Biochemist: The target is the MGS-like domain of bifunctional purine biosynthesis protein ADE16 from Cryptococcus neoformans var. grubii serotype A.

Target sequence: MSSEAPIALLSVYDKTGLLPFAKSLKELGFRLLGSGGTAKMIREAGMEIEDVSNITKAPEMLGGRVKTLHPAVHGGILSRDIPSDLADLATNKISPITLVVCNLYPFVLQTAKPDCTLAGAIEEIDIGGVTLLRAAAKNHGRVSIIS

Starting minibinder: MELTVTKDGKTYTIKIYEITAEDDEDFADYAAYAEEYGIKAYRAELYDENGNLLEFAPIGERFMAHLKRVGKESPEKLFNFLKGLSEFRRRIYQ

Structure prediction before any mutation:
């Protein structure tokens, strides 16, 4: 019996419907991995979720601008099921990620607000989520995407 | 694989099947990539009792192995996943 539970990485800006969906993933036997507000919301609802910082061994940095931009996260997404990649994962103690749940930050919608400032608009640019989607898409033969 | 699940008096159908780049227009690129690496690709579908497609998604081989196990033991959990996915996606852009 395999003891390797599949890992789902959750990075969700629009959290509508997230809690029931996350619960369904836990019921499927997934380990949940998340950062920032996503992890906080799920944990506050009483579900176990690992923070990305636990696998990167690095805190969120630069006011949250650097959360998932780390080899431990992207190595888990980009790895292929070939011997050299598997050896790299083992050497670096990286667990493969099976599912990426991510929705894009609605930059256009936020910057249309009347009180939007330039500084505010710049802070709303979502680099982490886009990069996660691109990594998962590049490895879509092994990694499932929900966006 | 094909399962039926009855919930609140309504019957739903779950279909999950292997796909190839030649057989699936929606996920041809996904299937072609999987074939290049010797990995099987799958399509999951959820139908209501009238045959309307409620949700579909491509499924990688490792996720499929997990879903097969869960589907044999607890078909309702697989239904909850697909139904939750359908509802989650509809609500993102309200």

Structural biologist: Every structure and every verdict on binding here is computed, not measured.

Biochemist: The first mutant changes binder histidine 66 to tyrosine and leucine 85 to phenylalanine. What happens?

Structural biologist: The starting binder has no reliable placement on the target, so neither old residue has assignable contacts. The mutant fares just as poorly in silico and cannot be placed either. The start remains our reference.

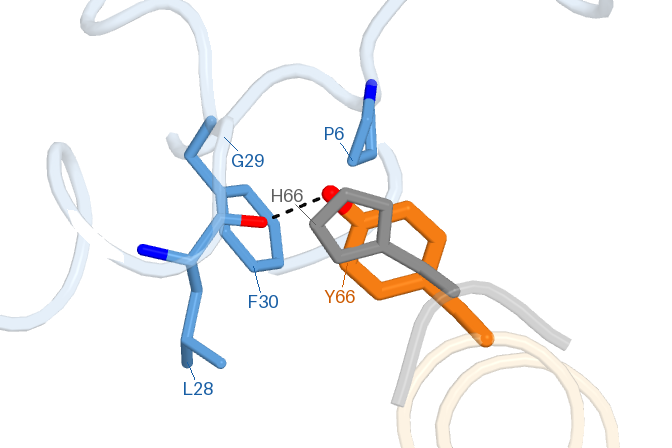
Binder histidine 66 to tyrosine, with the old side chain gray, the new one orange, and target Pro6, Leu28, Gly29 and Phe30 blue. Here and below, any dashes link polar atoms that lie close in one sampled model; a bond that most other predictions lack is treated as absent in the text.

Biochemist: What about tyrosine 30 to leucine with arginine 91 to tyrosine?

Structural biologist: Again there are no trustworthy contacts to start from, and the calculation rates both designs equally poorly. The binding mode stays unresolved, and neither mutation is kept.

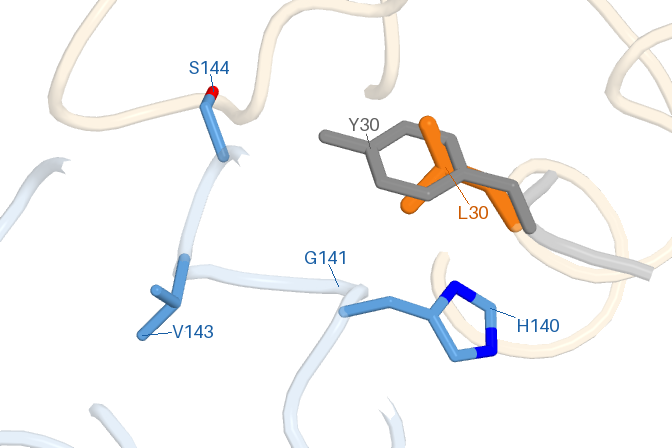
Binder tyrosine 30 to leucine, with target His140, Gly141, Val143 and Ser144.

Biochemist: And tyrosine 33 to glutamate, leucine 78 to valine and isoleucine 92 to glutamate?

Structural biologist: The old residues have no defined partners. Predicted affinity rises, and this becomes the reference. Glu33, in the binder's first helix, rests against target His140 and hydrogen-bonds to it. Val78, in the third helix, grazes target Leu28, while loop residue Glu92 makes no lasting contact. The new hydrogen bond may help, but no single mutation can take the credit.

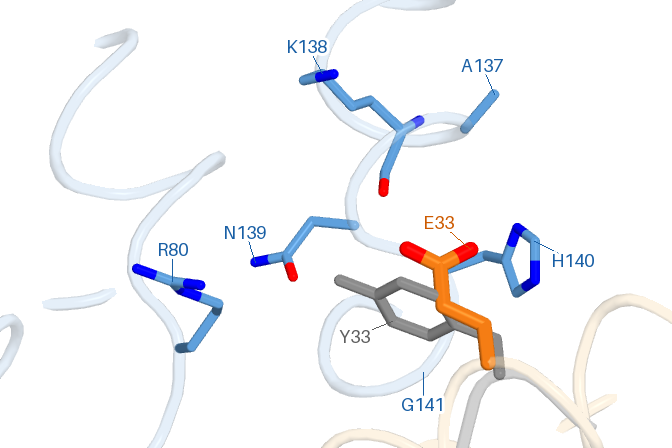
Binder tyrosine 33 to glutamate, with target Arg80 and Ala137 through Gly141.

Biochemist: How does tyrosine 37 to glutamine do?

Structural biologist: Tyr37, also in the first helix, lies against target Arg80. Predicted affinity is about unchanged, so the reference stands. Gln37 keeps that contact and hydrogen-bonds to target Asn139 and the Asp81 backbone, but binder Glu33 lets go of target His140. The gains and losses may cancel.

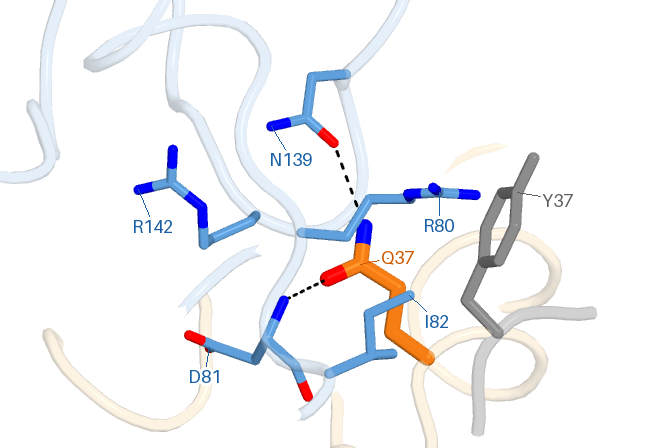
Binder tyrosine 37 to glutamine, with target Arg80, Asp81, Ile82 and Asn139.

Biochemist: What does glycine 84 to glutamate do?

Structural biologist: Gly84, in the third helix, only brushes target Phe21. The mutant is predicted to bind more tightly and becomes the reference. Glu84 packs against target Pro20, Phe21 and Ser24, and binder Arg62 gains hydrogen bonds to target Ser79 and the Gly76 backbone. Glu84 forms no salt bridge with the target, so the benefit probably comes from filling space, and perhaps from replacing a flexible glycine in a helix.

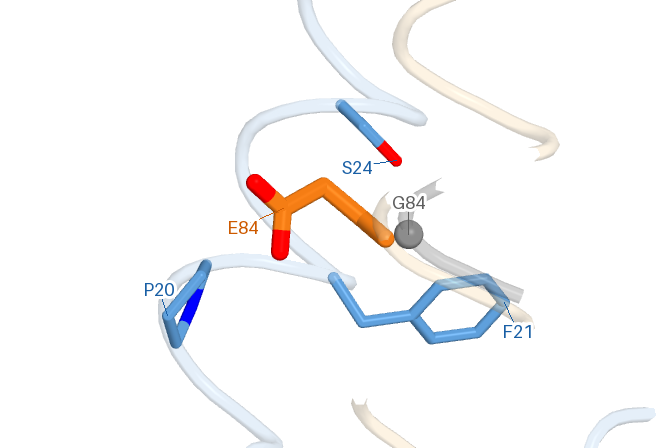
Binder glycine 84 to glutamate, with target Pro20, Phe21 and Ser24.

Biochemist: And arginine 69 to lysine?

Structural biologist: Arg69, in the second helix, has no persistent target partner. The mutation is disfavored by the calculation and dropped. Lys69 has no partner either, so local contacts don't explain this. Elsewhere, among other shifts, binder Arg62 loses its bonds to the target's Gly76 and Ser79 backbone and approaches the like charge of target Arg142.

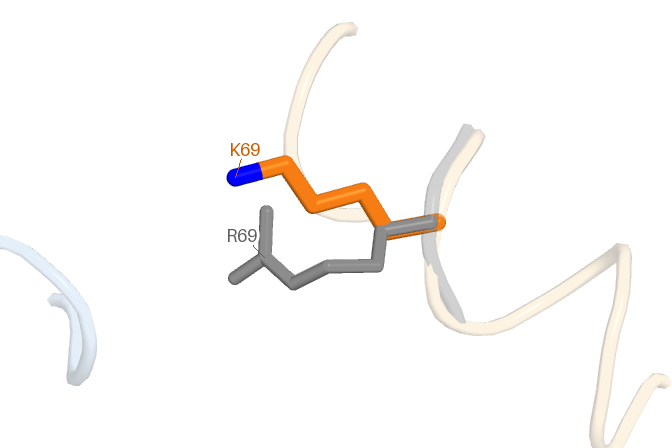
Binder arginine 69 to lysine, with no target residue near enough to draw.

Biochemist: Suppose we change glycine 60 to threonine, glutamate 61 to asparagine and arginine 62 to tryptophan.

Structural biologist: These sit where a loop enters the second helix. The Gly60 backbone hydrogen-bonds to target Ser144. Glu61 bonds backbone to backbone with target Gly141, but lies near negatively charged Asp81. Arg62 forms a salt bridge with that aspartate, packs against target Thr98 and Arg142, and hydrogen-bonds to target Gly76, Ser79 and Ile97.

The mutant underperforms in silico and is set aside. The binder shifts position: Thr60 bonds to target Ser144, Asn61 disengages, and Trp62 lies against target Phe30, Thr98 and Ser144. Aromatic packing may be a poor substitute for arginine's polar network, though the other mutations could contribute.

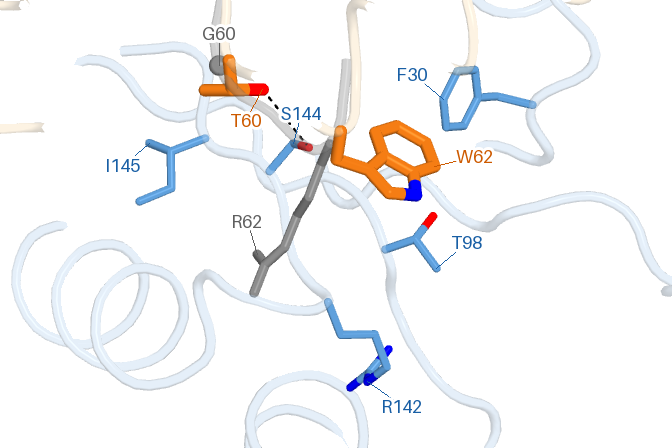
Binder arginine 62 to tryptophan and glycine 60 to threonine, with the old binder overlaid on the new pose beside target Phe30, Thr98, Arg142 and Ser144.

Biochemist: What about tyrosine 30 to serine with glutamate 61 to threonine?

Structural biologist: Tyr30, in the first helix, leans on target His140, and Glu61 still sits near target Asp81. This pair is favored by the calculation, giving a new reference. Ser30 only skims target Lys138 and His140, while the Thr61 backbone bonds to that of target Gly141 and Arg142. Relief of charge repulsion is a plausible reason, although the serine's effect isn't separated out.

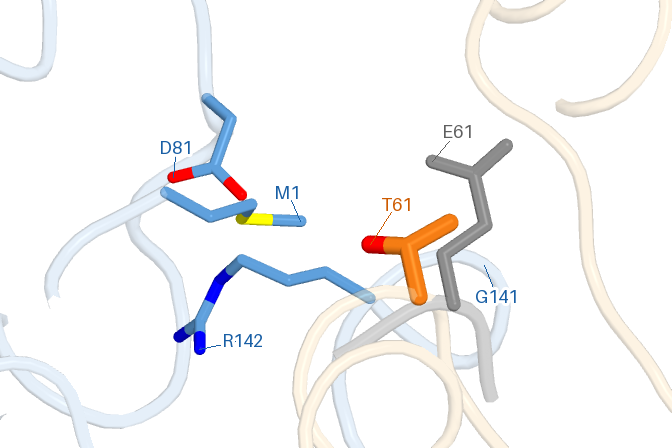
Binder glutamate 61 to threonine, with target Asp81, Gly141 and Arg142.

Biochemist: Next, proline 58 to leucine, phenylalanine 81 to histidine and phenylalanine 88 to valine?

Structural biologist: Pro58, in the fourth strand, lightly touches target Ser144 and Ile145. On the third helix, Phe81 nestles against target Phe21, Leu25, Leu28 and Ile146, and Phe88 against target Val12, Gly17, Leu18, Phe21 and Val101. Predicted affinity falls sharply, so the reference stays. No credible pose remains. That greasy surface is probably poorly served by a polar histidine and a smaller valine, though the blame cannot be apportioned.

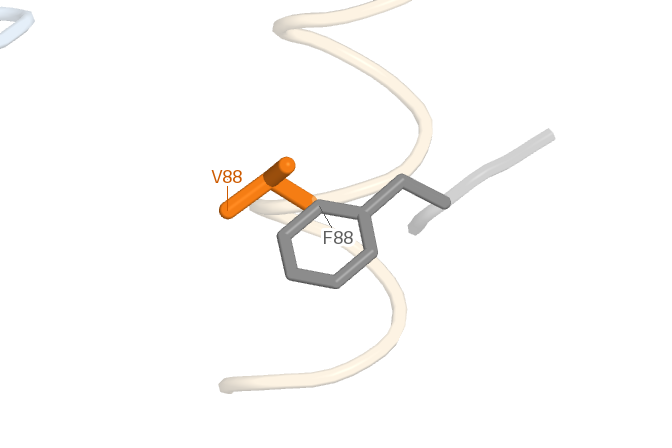
Binder phenylalanine 88 to valine, with the old binder overlaid on the new pose and no target residue within drawing range.

Biochemist: How about proline 58 to tyrosine, glycine 60 to glutamine and tyrosine 93 to glutamine?

Structural biologist: Pro58 has its glancing contacts, Gly60 its bond to target Ser144, and loop residue Tyr93 no stable partner. The mutant is far inferior by the score and is discarded. Tyr58 hardly reaches the target, and Gln93 stays free. Gln60 bonds to target His140 and Ser144 and packs along His140 through Arg142, but binder Thr61 loses its backbone bonds. The added bulk may disrupt that close backbone fit.

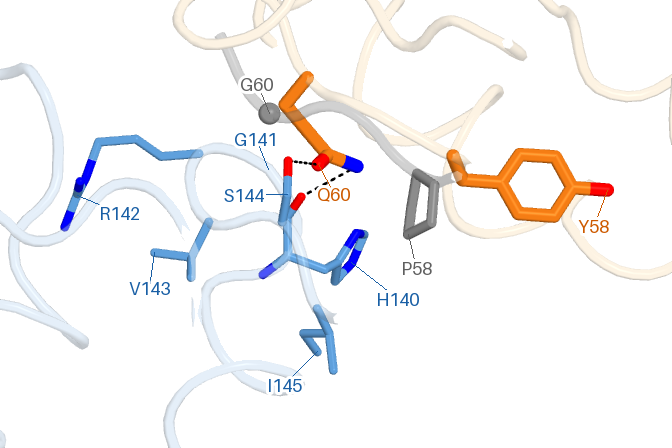
Binder glycine 60 to glutamine and proline 58 to tyrosine, with target His140 through Ile145.

Biochemist: And phenylalanine 56 to proline?

Structural biologist: Phe56, in the fourth strand, doesn't consistently touch the target. The calculation has no real preference, and the reference is retained. Pro56 is likewise unengaged. Binder Glu33 regains target His140, perhaps offsetting backbone bonds lost at binder Gly60 and Thr61.

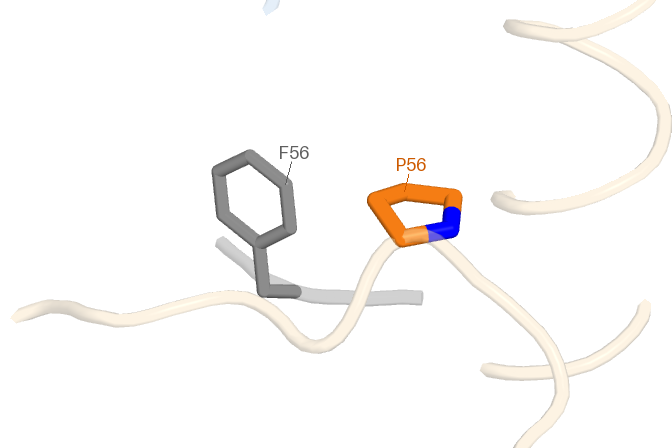
Binder phenylalanine 56 to proline, with no target residue close enough to show.

Biochemist: What follows from lysine 15 to glutamate, leucine 85 to tryptophan and phenylalanine 88 to alanine?

Structural biologist: Lys15, in the second strand, has no regular partner. Leu85, in the third helix, touches target Phe21 and Ile146, beside the patch under binder Phe88. This mutant is predicted to bind much more weakly and is not kept. It cannot be placed with confidence. Tryptophan may crowd one spot while alanine empties the next, but that is conjecture.

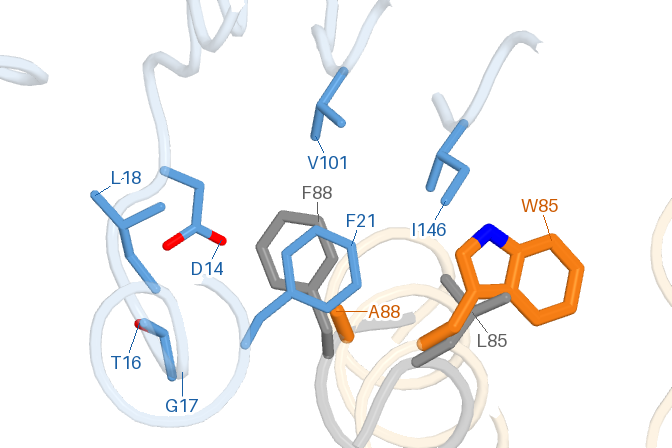
Binder phenylalanine 88 to alanine and leucine 85 to tryptophan, with target Gly17, Leu18, Phe21, Val101 and Ile146.

Biochemist: Now glutamate 33 to tyrosine, isoleucine 39 to leucine and histidine 66 to phenylalanine?

Structural biologist: In the current reference, Glu33 forms a salt bridge with target Arg80, and loop residue Ile39 touches target Gly141. His66, in the second helix, meets target Pro6 and hydrogen-bonds to the Leu28 backbone. The calculation strongly disfavors the mutant, so the reference holds.

Tyr33 lies along target Lys138 through Gly141, Leu39 against target Gly141 and Arg142, and Phe66 against target Pro6, Leu28, Gly29 and Phe30. The extra packing may not repay the lost salt bridge and histidine hydrogen bond.

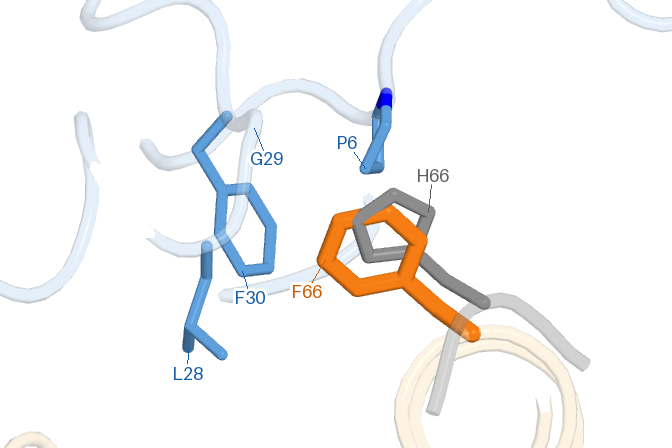
Binder histidine 66 to phenylalanine, with target Pro6, Leu28, Gly29 and Phe30.

Biochemist: What of phenylalanine 88 to alanine with tyrosine 93 to phenylalanine?

Structural biologist: Phe88 covers the patch around target Leu18, Phe21 and Val101, while Tyr93 is unengaged. Predicted affinity falls, and both mutations are dropped. Ala88 reaches only target Gly17, and Phe93 finds no partner. Losing the ring at 88 is the likelier cause, consistent with the earlier mutants that shrink it, though none changes it alone.

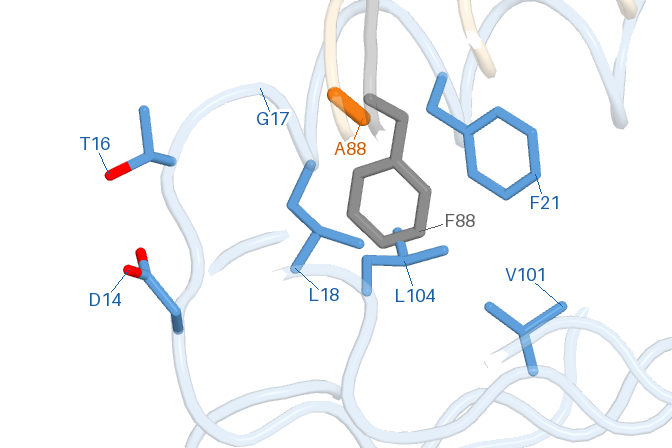
Binder phenylalanine 88 to alanine, with target Gly17, Leu18, Phe21 and Val101.

Biochemist: And isoleucine 59 to valine with arginine 69 to lysine?

Structural biologist: Ile59, in the fourth strand, just grazes target Ser144, and Arg69 has no lasting contact. The pair slightly underperforms in silico, leaving the reference in place. The backbone bond to target Ser144 passes from binder Gly60 to Val59, while Lys69 stays unengaged. These contacts don't clearly explain the small decline.

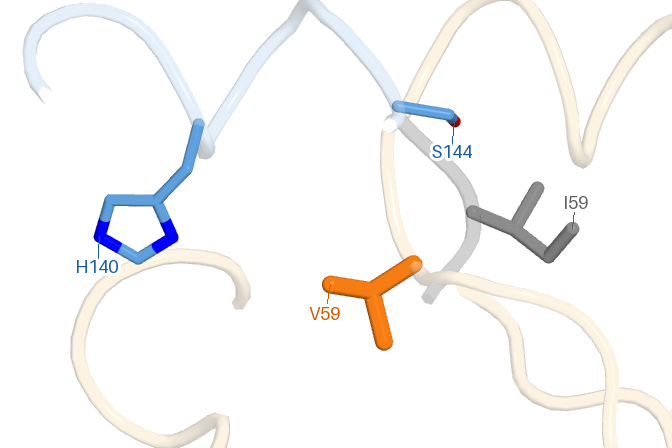
Binder isoleucine 59 to valine, with target His140 and Ser144.

Biochemist: How do threonine 61 to serine and glutamate 84 to tyrosine fare?

Structural biologist: Thr61 pairs with the backbone of target Gly141 and Arg142, and Glu84 rests on target Pro20, Phe21 and Ser24. Predicted affinity holds about level, and the reference is unchanged. Ser61 preserves the pairing and adds a side-chain bond to target Gly141. Tyr84 still covers target Pro20 and Phe21. Unless opposing effects cancel, either small hydroxyl residue suits 61, and packing matters more than charge at 84.

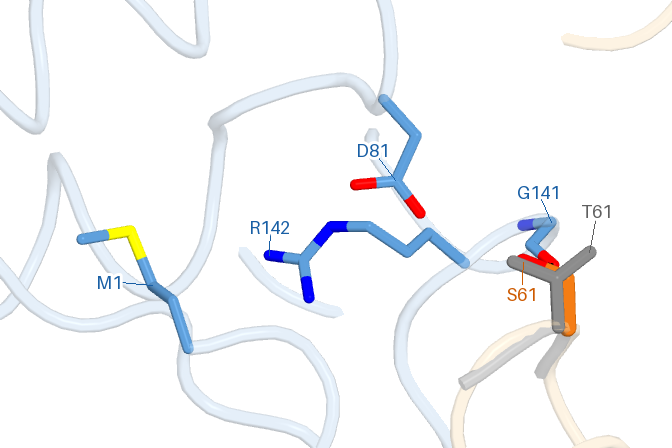
Binder threonine 61 to serine, with target Asp81, Gly141 and Arg142.

Biochemist: What about isoleucine 39 to histidine?

Structural biologist: Ile39 sits against target Gly141. The mutant is inferior by the score and is not carried forward. His39 contacts target Asp81 and Arg142 instead, while binder Arg62 loses its salt bridge and binder Thr61 its bond to target Arg142. The ring seems to intrude on their partners.

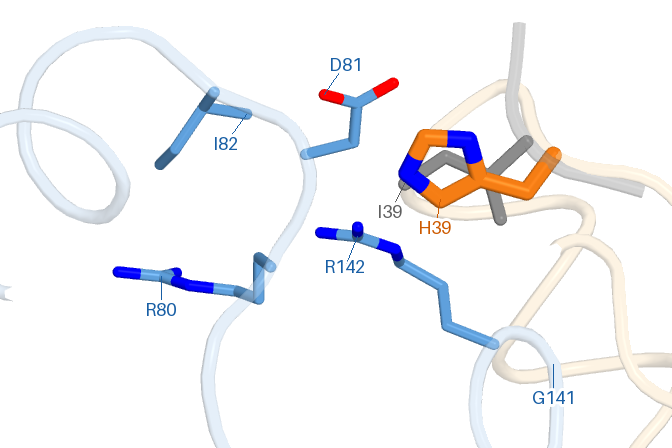
Binder isoleucine 39 to histidine, with target Asp81, Gly141 and Arg142.

Biochemist: Which design comes out best overall?

Structural biologist: The one combining tyrosine 30 to serine, tyrosine 33 to glutamate, glutamate 61 to threonine, leucine 78 to valine, glycine 84 to glutamate and isoleucine 92 to glutamate. It is far superior to the start by the score, with moderate confidence in its predicted interface.

Its sequence: MELTVTKDGKTYTIKIYEITAEDDEDFADSAAEAEEYGIKAYRAELYDENGNLLEFAPIGTRFMAHLKRVGKESPEKVFNFLKELSEFRRREYQ

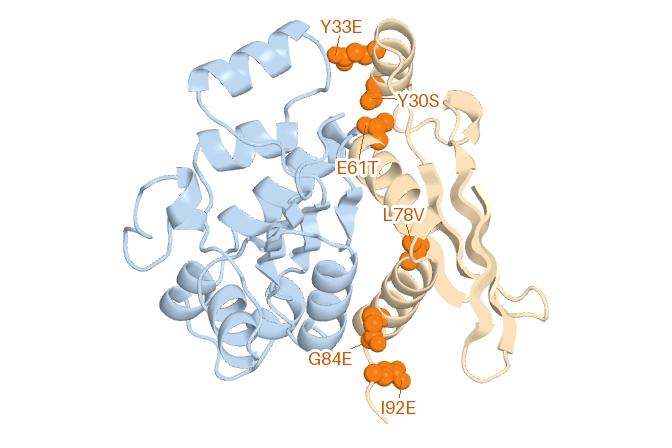
The final complex, with the target pale blue, the binder pale orange and side chains that differ from the start as orange spheres.

Biochemist: So what does this target want from a binder?

Structural biologist: The predictions favor a hydrophobic helical face, binder Phe81, Leu85 and Phe88, over the surface around target Phe21. At its edge, position 84 prefers a side chain that can pack, such as glutamate or apparently tyrosine. Binder Phe63, Leu67 and Val70 gather around target Leu28, with hydrogen bonds from binder His66 to that residue's backbone and from binder Asn80 to target Glu27.

On the polar side, they favor complementary charges: binder Glu33 with target Arg80, and binder Arg62 with target Asp81. Glycine at 60, threonine or serine at 61 and isoleucine at 39 accompany a close backbone fit along target Gly141 through Ser144.

They argue against glycine at 84, histidine at 39 and lysine at 69. With less certainty, because those mutations come in groups, they also discourage a small residue at 88, a polar one at 81, bulk at 60 or 85, an acid at 61, and aromatic replacements for the polar contacts at 33, 62 and 66.